Nanobody design against coenzyme PQQ synthesis protein D

The target is bacterial coenzyme PQQ synthesis protein D.

Target sequence: MPIRKQGIFVQDIGRETLLYSARERVFHVLNATAKFIWELCDGEHSIEDIEQAVRDNFSMTREYDIAGDVQRTLKFFISKGLLEN

Starting nanobody, numbered sequentially along the chain: EVQLVESGGGLVQPGGSLRLSCAASGRTDNILFMGWYRQAPGKGRELVAGILVEPNEEGYADSVKGRFTISRDNAKNTLYLQMNSLRPEDTAVYYCAFLIRYVYGGRSRDRTYWGQGTLVTVSS

This is the structural model for those sequences.
């Protein structure tokens, strides 16, 4: 179950969300879907739970591979050091 | 009401430097975030650098880290972007943005103000 690291600051700016990693001094910008996934990385949702939640809340954003989009987003978070191990 | 005016754009060769300025006027109480964004032709607007006022931290997009430095002068109410080691892919219209929180009787509302942009062209 994915868990956000502590010490990641969050600031919404319009439709986008800014994540700030103080250790790296880097901003990461999330679109609406990525923000939704980020909020579910709370240690209480499996990857399957996150996929279902995206299906439930983003009706017909694409007619294919929502699971792939979720997995790519989670891999992005991992590659940027934004999730706990 | 807040007005932002960018300046300092221009034509510069690769490897060169420019310094952008963003002068803010009007009511700038409770600034949450100040940032520089850019938009290249045919692309979306992207964050380049920013300052979170609390916890008073600056940060950068990966693509400019180590080359660009954001700073501010509170006395002049001005935000700066020092751009060094410029590359052709830095060519864009650069915009400053201030995110300001307004509080009315225990309620709050955030508003983002944008300047009109200043063009930076990096060309050999």

All structures and binding outcomes here are computed predictions, and none has been checked by experiment.

1. Does L52M + G59F help or hurt the starting design? It is predicted to hurt badly. Both positions lie in the binder's CDR2, where L52 rests against target Q11, Y20 and F27, and G59 just grazes target Y20, R25 and F27. The variant has no reliable pose. An aromatic ring may not fit where glycine sat, but the two replacements cannot be judged separately. The starting design remains the incumbent, the best so far.

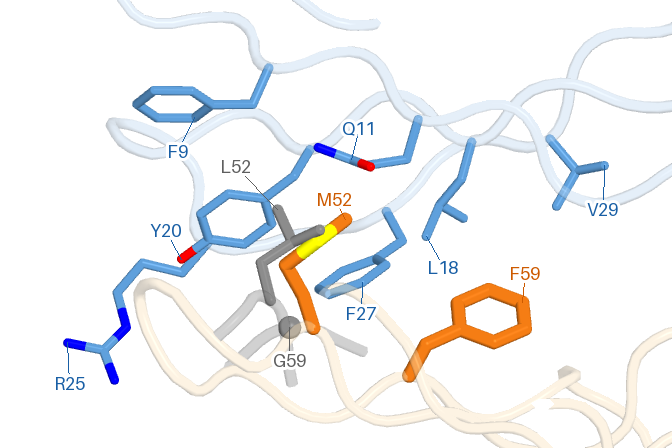
L52M + G59F near target Y20, R25 and F27, with old side chains in gray, new ones in orange and target residues in blue. Here and below, any dashes link polar atoms that lie close in one sampled model; only those that persist from model to model count as bonds in the text.

2. Could L52T weaken the interaction with the target? Yes, it likely does. Leucine offers a hydrocarbon surface to the rings of target Y20 and F27, whereas threonine is shorter and partly polar. No dependable pose emerges, which suggests that this spot needs more nonpolar bulk than threonine supplies. The incumbent stays.

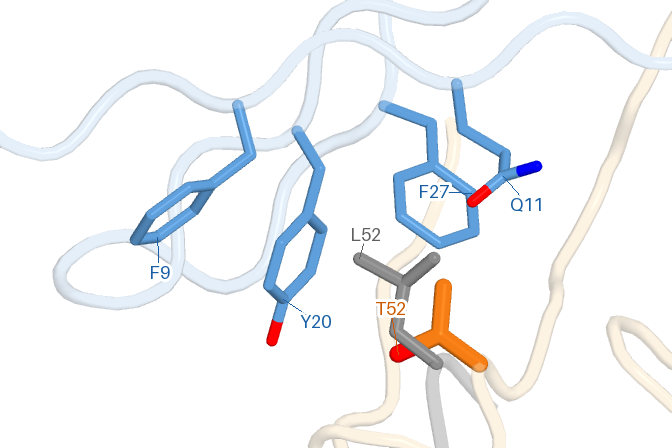
L52T with target F9, Q11, Y20 and F27.

3. Compared with the incumbent, does the L52F + G59R version bind better? No, predicted binding declines sharply, and the binder cannot be placed with confidence. Both replacements add bulk beside target Y20 and F27, and the arginine also brings a positive charge near target R25. Crowding or repulsion could be responsible, though this round cannot say which replacement matters more. Neither is kept.

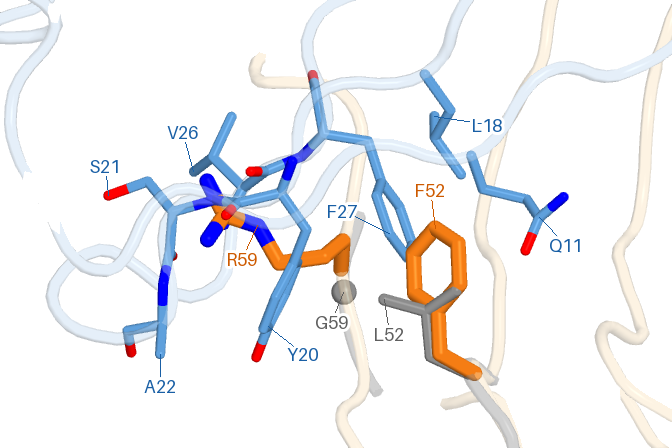
L52F + G59R laid onto the earlier design's pose, near target Q11, Y20 and F27.

4. Does F33Y + L99F help or hurt? It is expected to hurt. In CDR1, tyrosine keeps the contacts that F33 makes with target I13 and L18. In CDR3, L99 lies against target Q11, while its larger successor lies against I13. Elsewhere, binder L47 loses target L18 and binder P55 loses target F9. The added bulk may shift the binder slightly, but neither replacement can be singled out, and both are dropped.

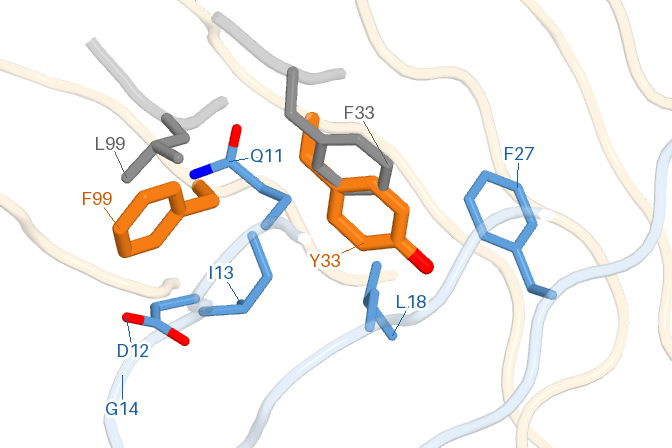
F33Y + L99F with target Q11, I13, L18 and F27.

5. Could L32I + L52I weaken the interaction? Unlikely; the prediction is that it strengthens it. Position 32 in CDR1 only brushes target Q11 before and after, and I52 keeps leucine's contacts with target Q11, Y20 and F27. Binder P55 even loses target F9, so the contacts do not explain the gain. Isoleucine is as nonpolar as leucine but branches closer to the backbone, which might steady either loop. The pair is carried forward in the new incumbent.

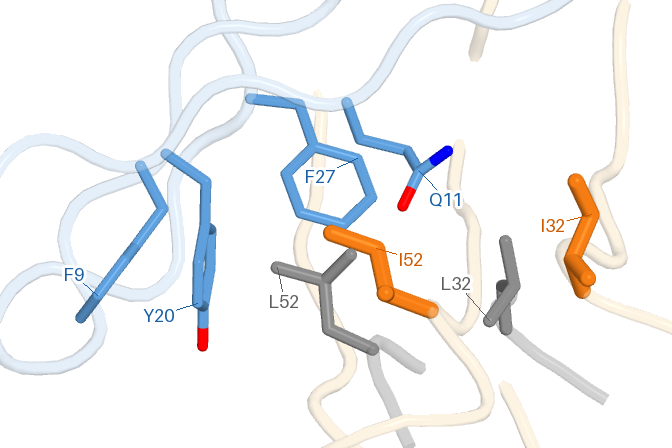
L32I + L52I with target F9, Q11, Y20 and F27.

6. Does the F33D + G59A version improve on the incumbent? No, modelled binding is much poorer, and the binder adopts a different pose. Binder F33 covers target I13 and L18, but D33 sits against target Q6 and F9 and hydrogen-bonds to the backbone of G7. Binder A59 only skims target Y20 and A22. A charged group is a poor partner for a greasy patch, though the added methyl at 59 may also contribute. The incumbent stands.

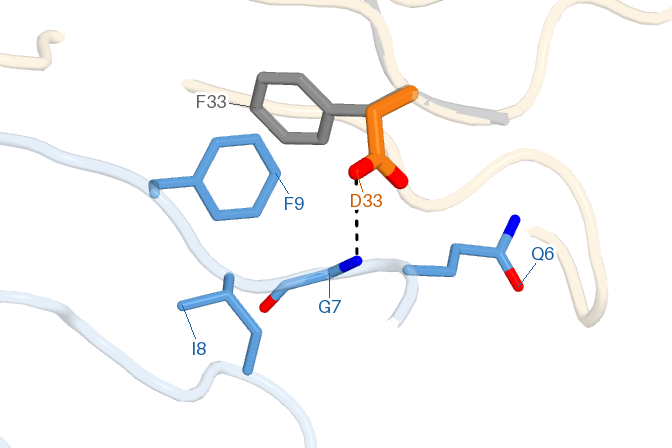
F33D with target Q6, G7, I8 and F9, the old binder laid onto the new pose.

7. Does T112V help or hurt? It hurts, according to the prediction. T112 in CDR3 has no lasting contact with the target, and valine, which swaps its hydroxyl for a methyl, only grazes target I13 and G14. Meanwhile, binder I52 trades target Q11 for F9. These small changes give no clear reason for the decline, and threonine stays.

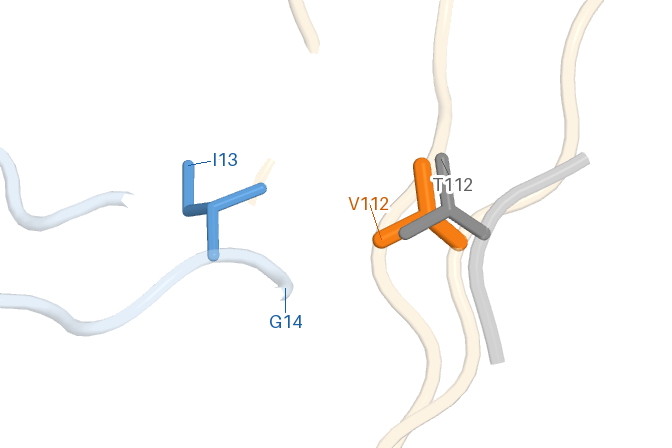
T112V with target I13 and G14.

8. Could G50A + G59S weaken the interaction? Yes, it likely weakens it a great deal, leaving no trustworthy pose. Both CDR2 glycines lie at the edge of contact with target F27, and G59 also borders target Y20 and R25. Even small side chains may obstruct this close approach, including the backbone hydrogen bonds from neighboring binder Y60 to target R25 and F27. Either replacement could be responsible, and both glycines remain.

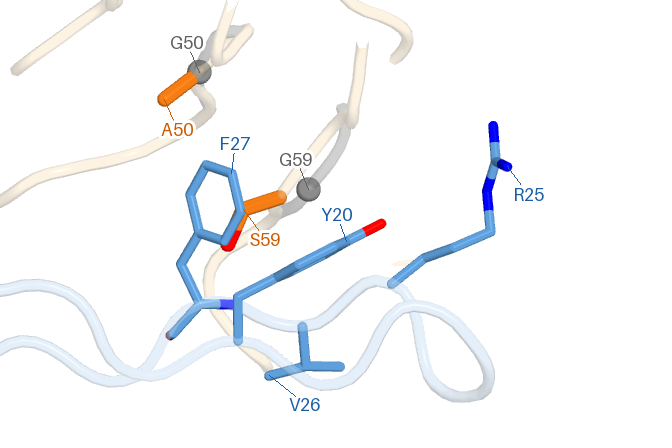
G50A + G59S laid onto the earlier design's pose, with target Y20, R25, V26 and F27.

9. Is binding better in the I31T + E58D version than in the incumbent? No, it is predicted to be on a par. Position 31 in CDR1 makes no consistent target contact with either side chain. In CDR2, the shorter D58 keeps the salt bridge to target R25 but lacks the backbone hydrogen bond that E58 makes to target Y20. Retaining the charge may be enough here. The incumbent is unchanged.

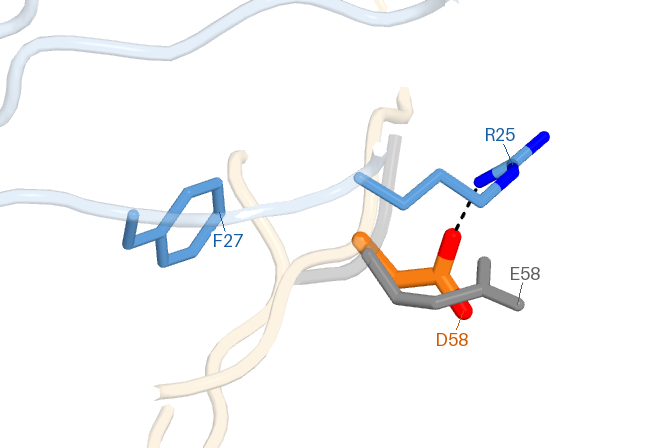
E58D with target R25 and F27.

10. Does G59Q + L99M help or hurt? It is predicted to hurt severely, and no convincing pose is found. In the incumbent, binder L99 rests on target I13, and methionine would offer a similarly nonpolar but more flexible chain. Glutamine is the stronger suspect, since every variant with a side chain at 59 has fared very poorly, although always alongside another replacement. Both are set aside.

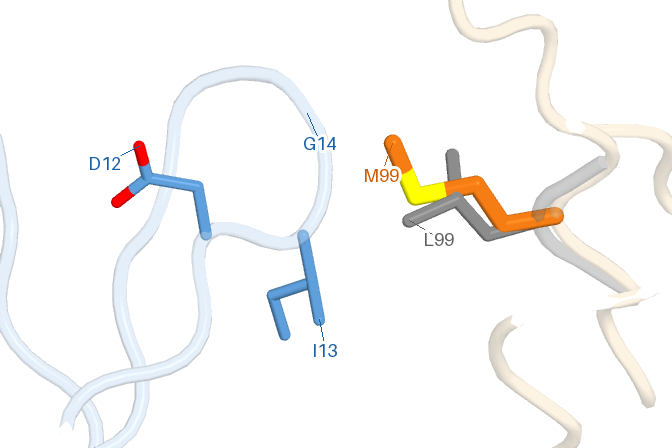
L99M laid onto the earlier design's pose, with target D12, I13 and G14.

11. Could P55L weaken the interaction? Unlikely; it should strengthen it in the model. In the incumbent, P55 of CDR2 has no stable target contact, whereas leucine reaches the rings of target F9 and Y20. Its neighbors adjust: binder E54 gains target F9, and binder I52 exchanges target Q11 and F27 for F9 and L18. Framework L47 loses target L18. The gain plausibly comes from covering the aromatic patch, perhaps helped by freeing the backbone from proline's ring. This design becomes the incumbent.

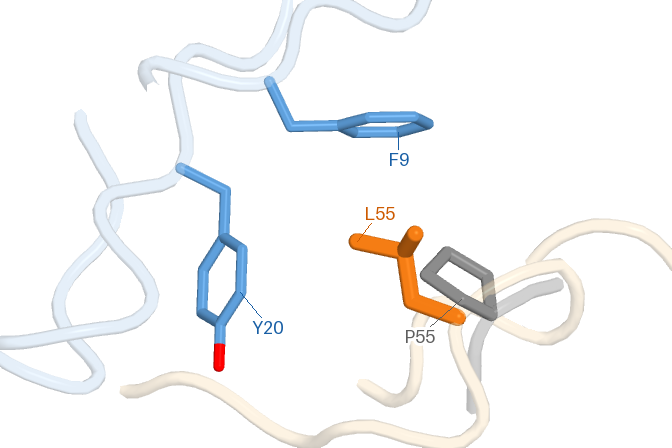
P55L with target F9 and Y20.

12. Does the E58D + T112V version bind more strongly than the incumbent? No, computed binding is about level. Binder D58 keeps both the salt bridge to target R25 and the backbone hydrogen bond to Y20, and V112 now rests on target I13. Binder F33 and I52 gain target F27, and L47 regains L18. However, I52 loses target L18, L55 loses Y20 and framework A61 loses F27. Gains and losses appear to cancel, so the incumbent stays.

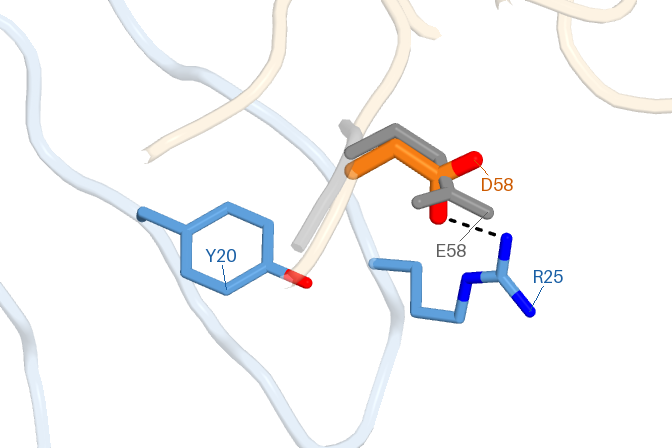
E58D with target Y20 and R25.

13. Does E58D + Y102E help or hurt? The prediction is that it hurts. Binder D58 again holds target R25 and Y20, and position 102 in CDR3 has no regular target contact as tyrosine or glutamate. Yet binder E54 loses target F9, and L55 loses Y20. Because E58D appears in two rounds with little net change, Y102E is the likelier cause, perhaps acting indirectly through loop shape or charge. Neither is kept.

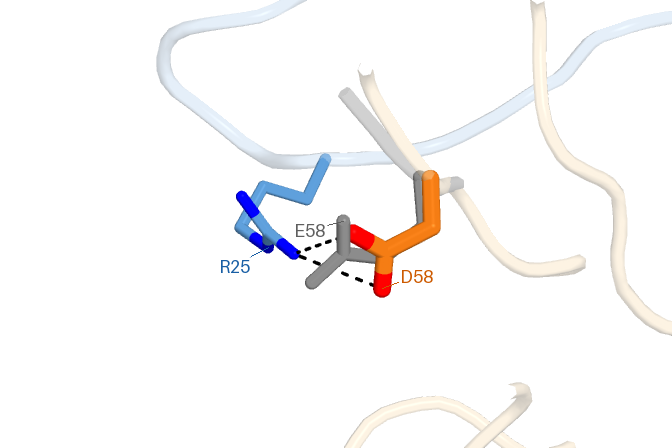
E58D with target R25.

14. Could G50R + L99F weaken the interaction? Yes, a large loss is expected, with no reliable pose. Binder G50 lies just beside target F27, and L99 lies against target I13. The variant carrying L99F in round 4 still had a defined pose, so forcing a long, charged arginine into glycine's place seems the more probable disruption. The incumbent holds.

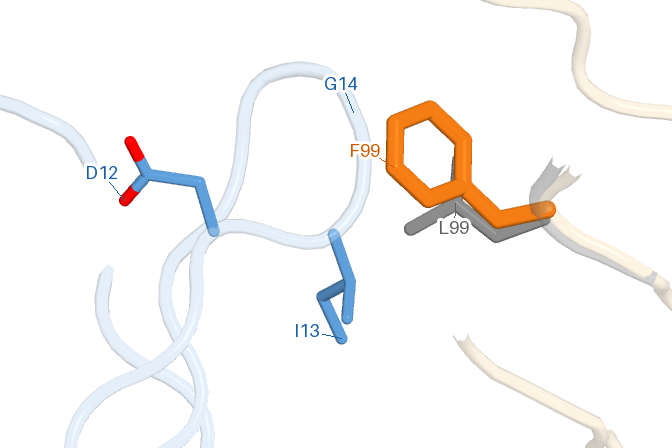
L99F laid onto the earlier design's pose, with target D12, I13 and G14.

15. Does the I32V version bind better than the incumbent? No, predicted binding declines. Both side chains make only glancing contact with target Q11, so the interface does not account for the difference. Isoleucine's extra carbon may help support CDR1 within the binder, and I32 is retained.

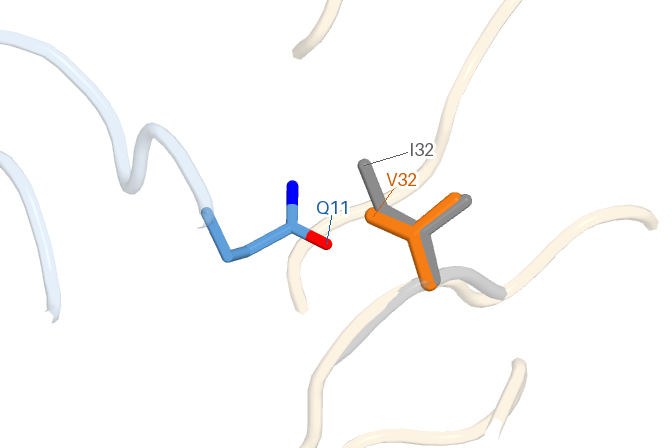
I32V with target Q11.

16. Does I52G help or hurt? It is predicted to hurt greatly. Binder I52 nestles among target F9, L18 and Y20, and glycine removes that side chain entirely. The binder moves to another pose, where G52 merely brushes target I13 and E16. As with threonine in round 2, too little nonpolar bulk at 52 seems to unsettle the interface. I52 stays.

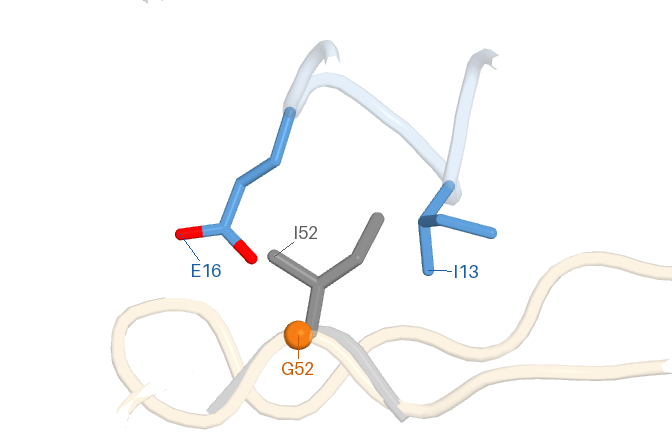
I52G with target I13 and E16, the old binder laid onto the new pose.

The best design overall comes from round 11 and carries L32I + L52I + P55L. It is predicted to bind far better than the starting design, with moderate confidence in the modelled interface.

Final sequence: EVQLVESGGGLVQPGGSLRLSCAASGRTDNIIFMGWYRQAPGKGRELVAGIIVELNEEGYADSVKGRFTISRDNAKNTLYLQMNSLRPEDTAVYYCAFLIRYVYGGRSRDRTYWGQGTLVTVSS

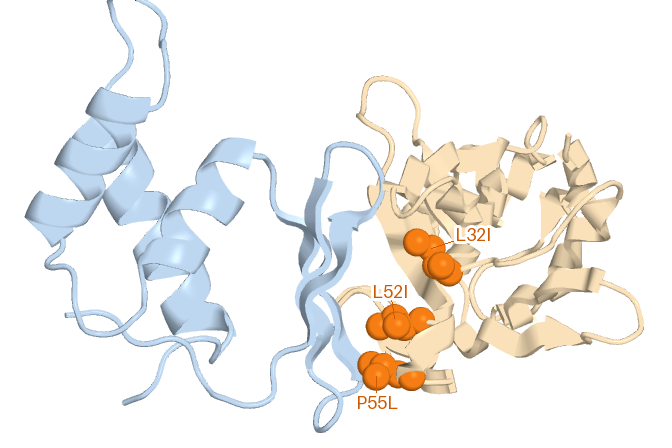
The whole final complex, with the target in pale blue, the binder in pale orange and side chains that differ from the start as orange spheres.

For this target, the predictions favor nonpolar cover over the exposed strands. Binder I52 and L55 share the patch formed by target F9, L18 and Y20, with E54 also against F9. Binder F33 covers target I13 and L18, L99 adds to I13, and the framework meets target F27 through L47 and A61, and V29 through L47. Medium-sized, branched hydrocarbon side chains suit 52 and 55, and isoleucine is preferred to valine at 32.

The modelled polar contacts are worth preserving too. An acidic residue at 58, apparently either glutamate or aspartate, pairs with target R25, and binder D62 pairs with target K80. Binder E57 and the backbone of E58 hydrogen-bond to target Y20, Y60 joins backbone to backbone with target R25 and F27, and K65 bonds to the backbone of target E24. Among these binder positions, only 58 has been varied.

The predictions argue most clearly against shrinking the side chain at 52. On the evidence of paired replacements only, they also favor keeping glycine at 50 and 59, phenylalanine at 33, leucine at 99 and tyrosine at 102. Valine at 112 brings no predicted benefit, even when it reaches the target.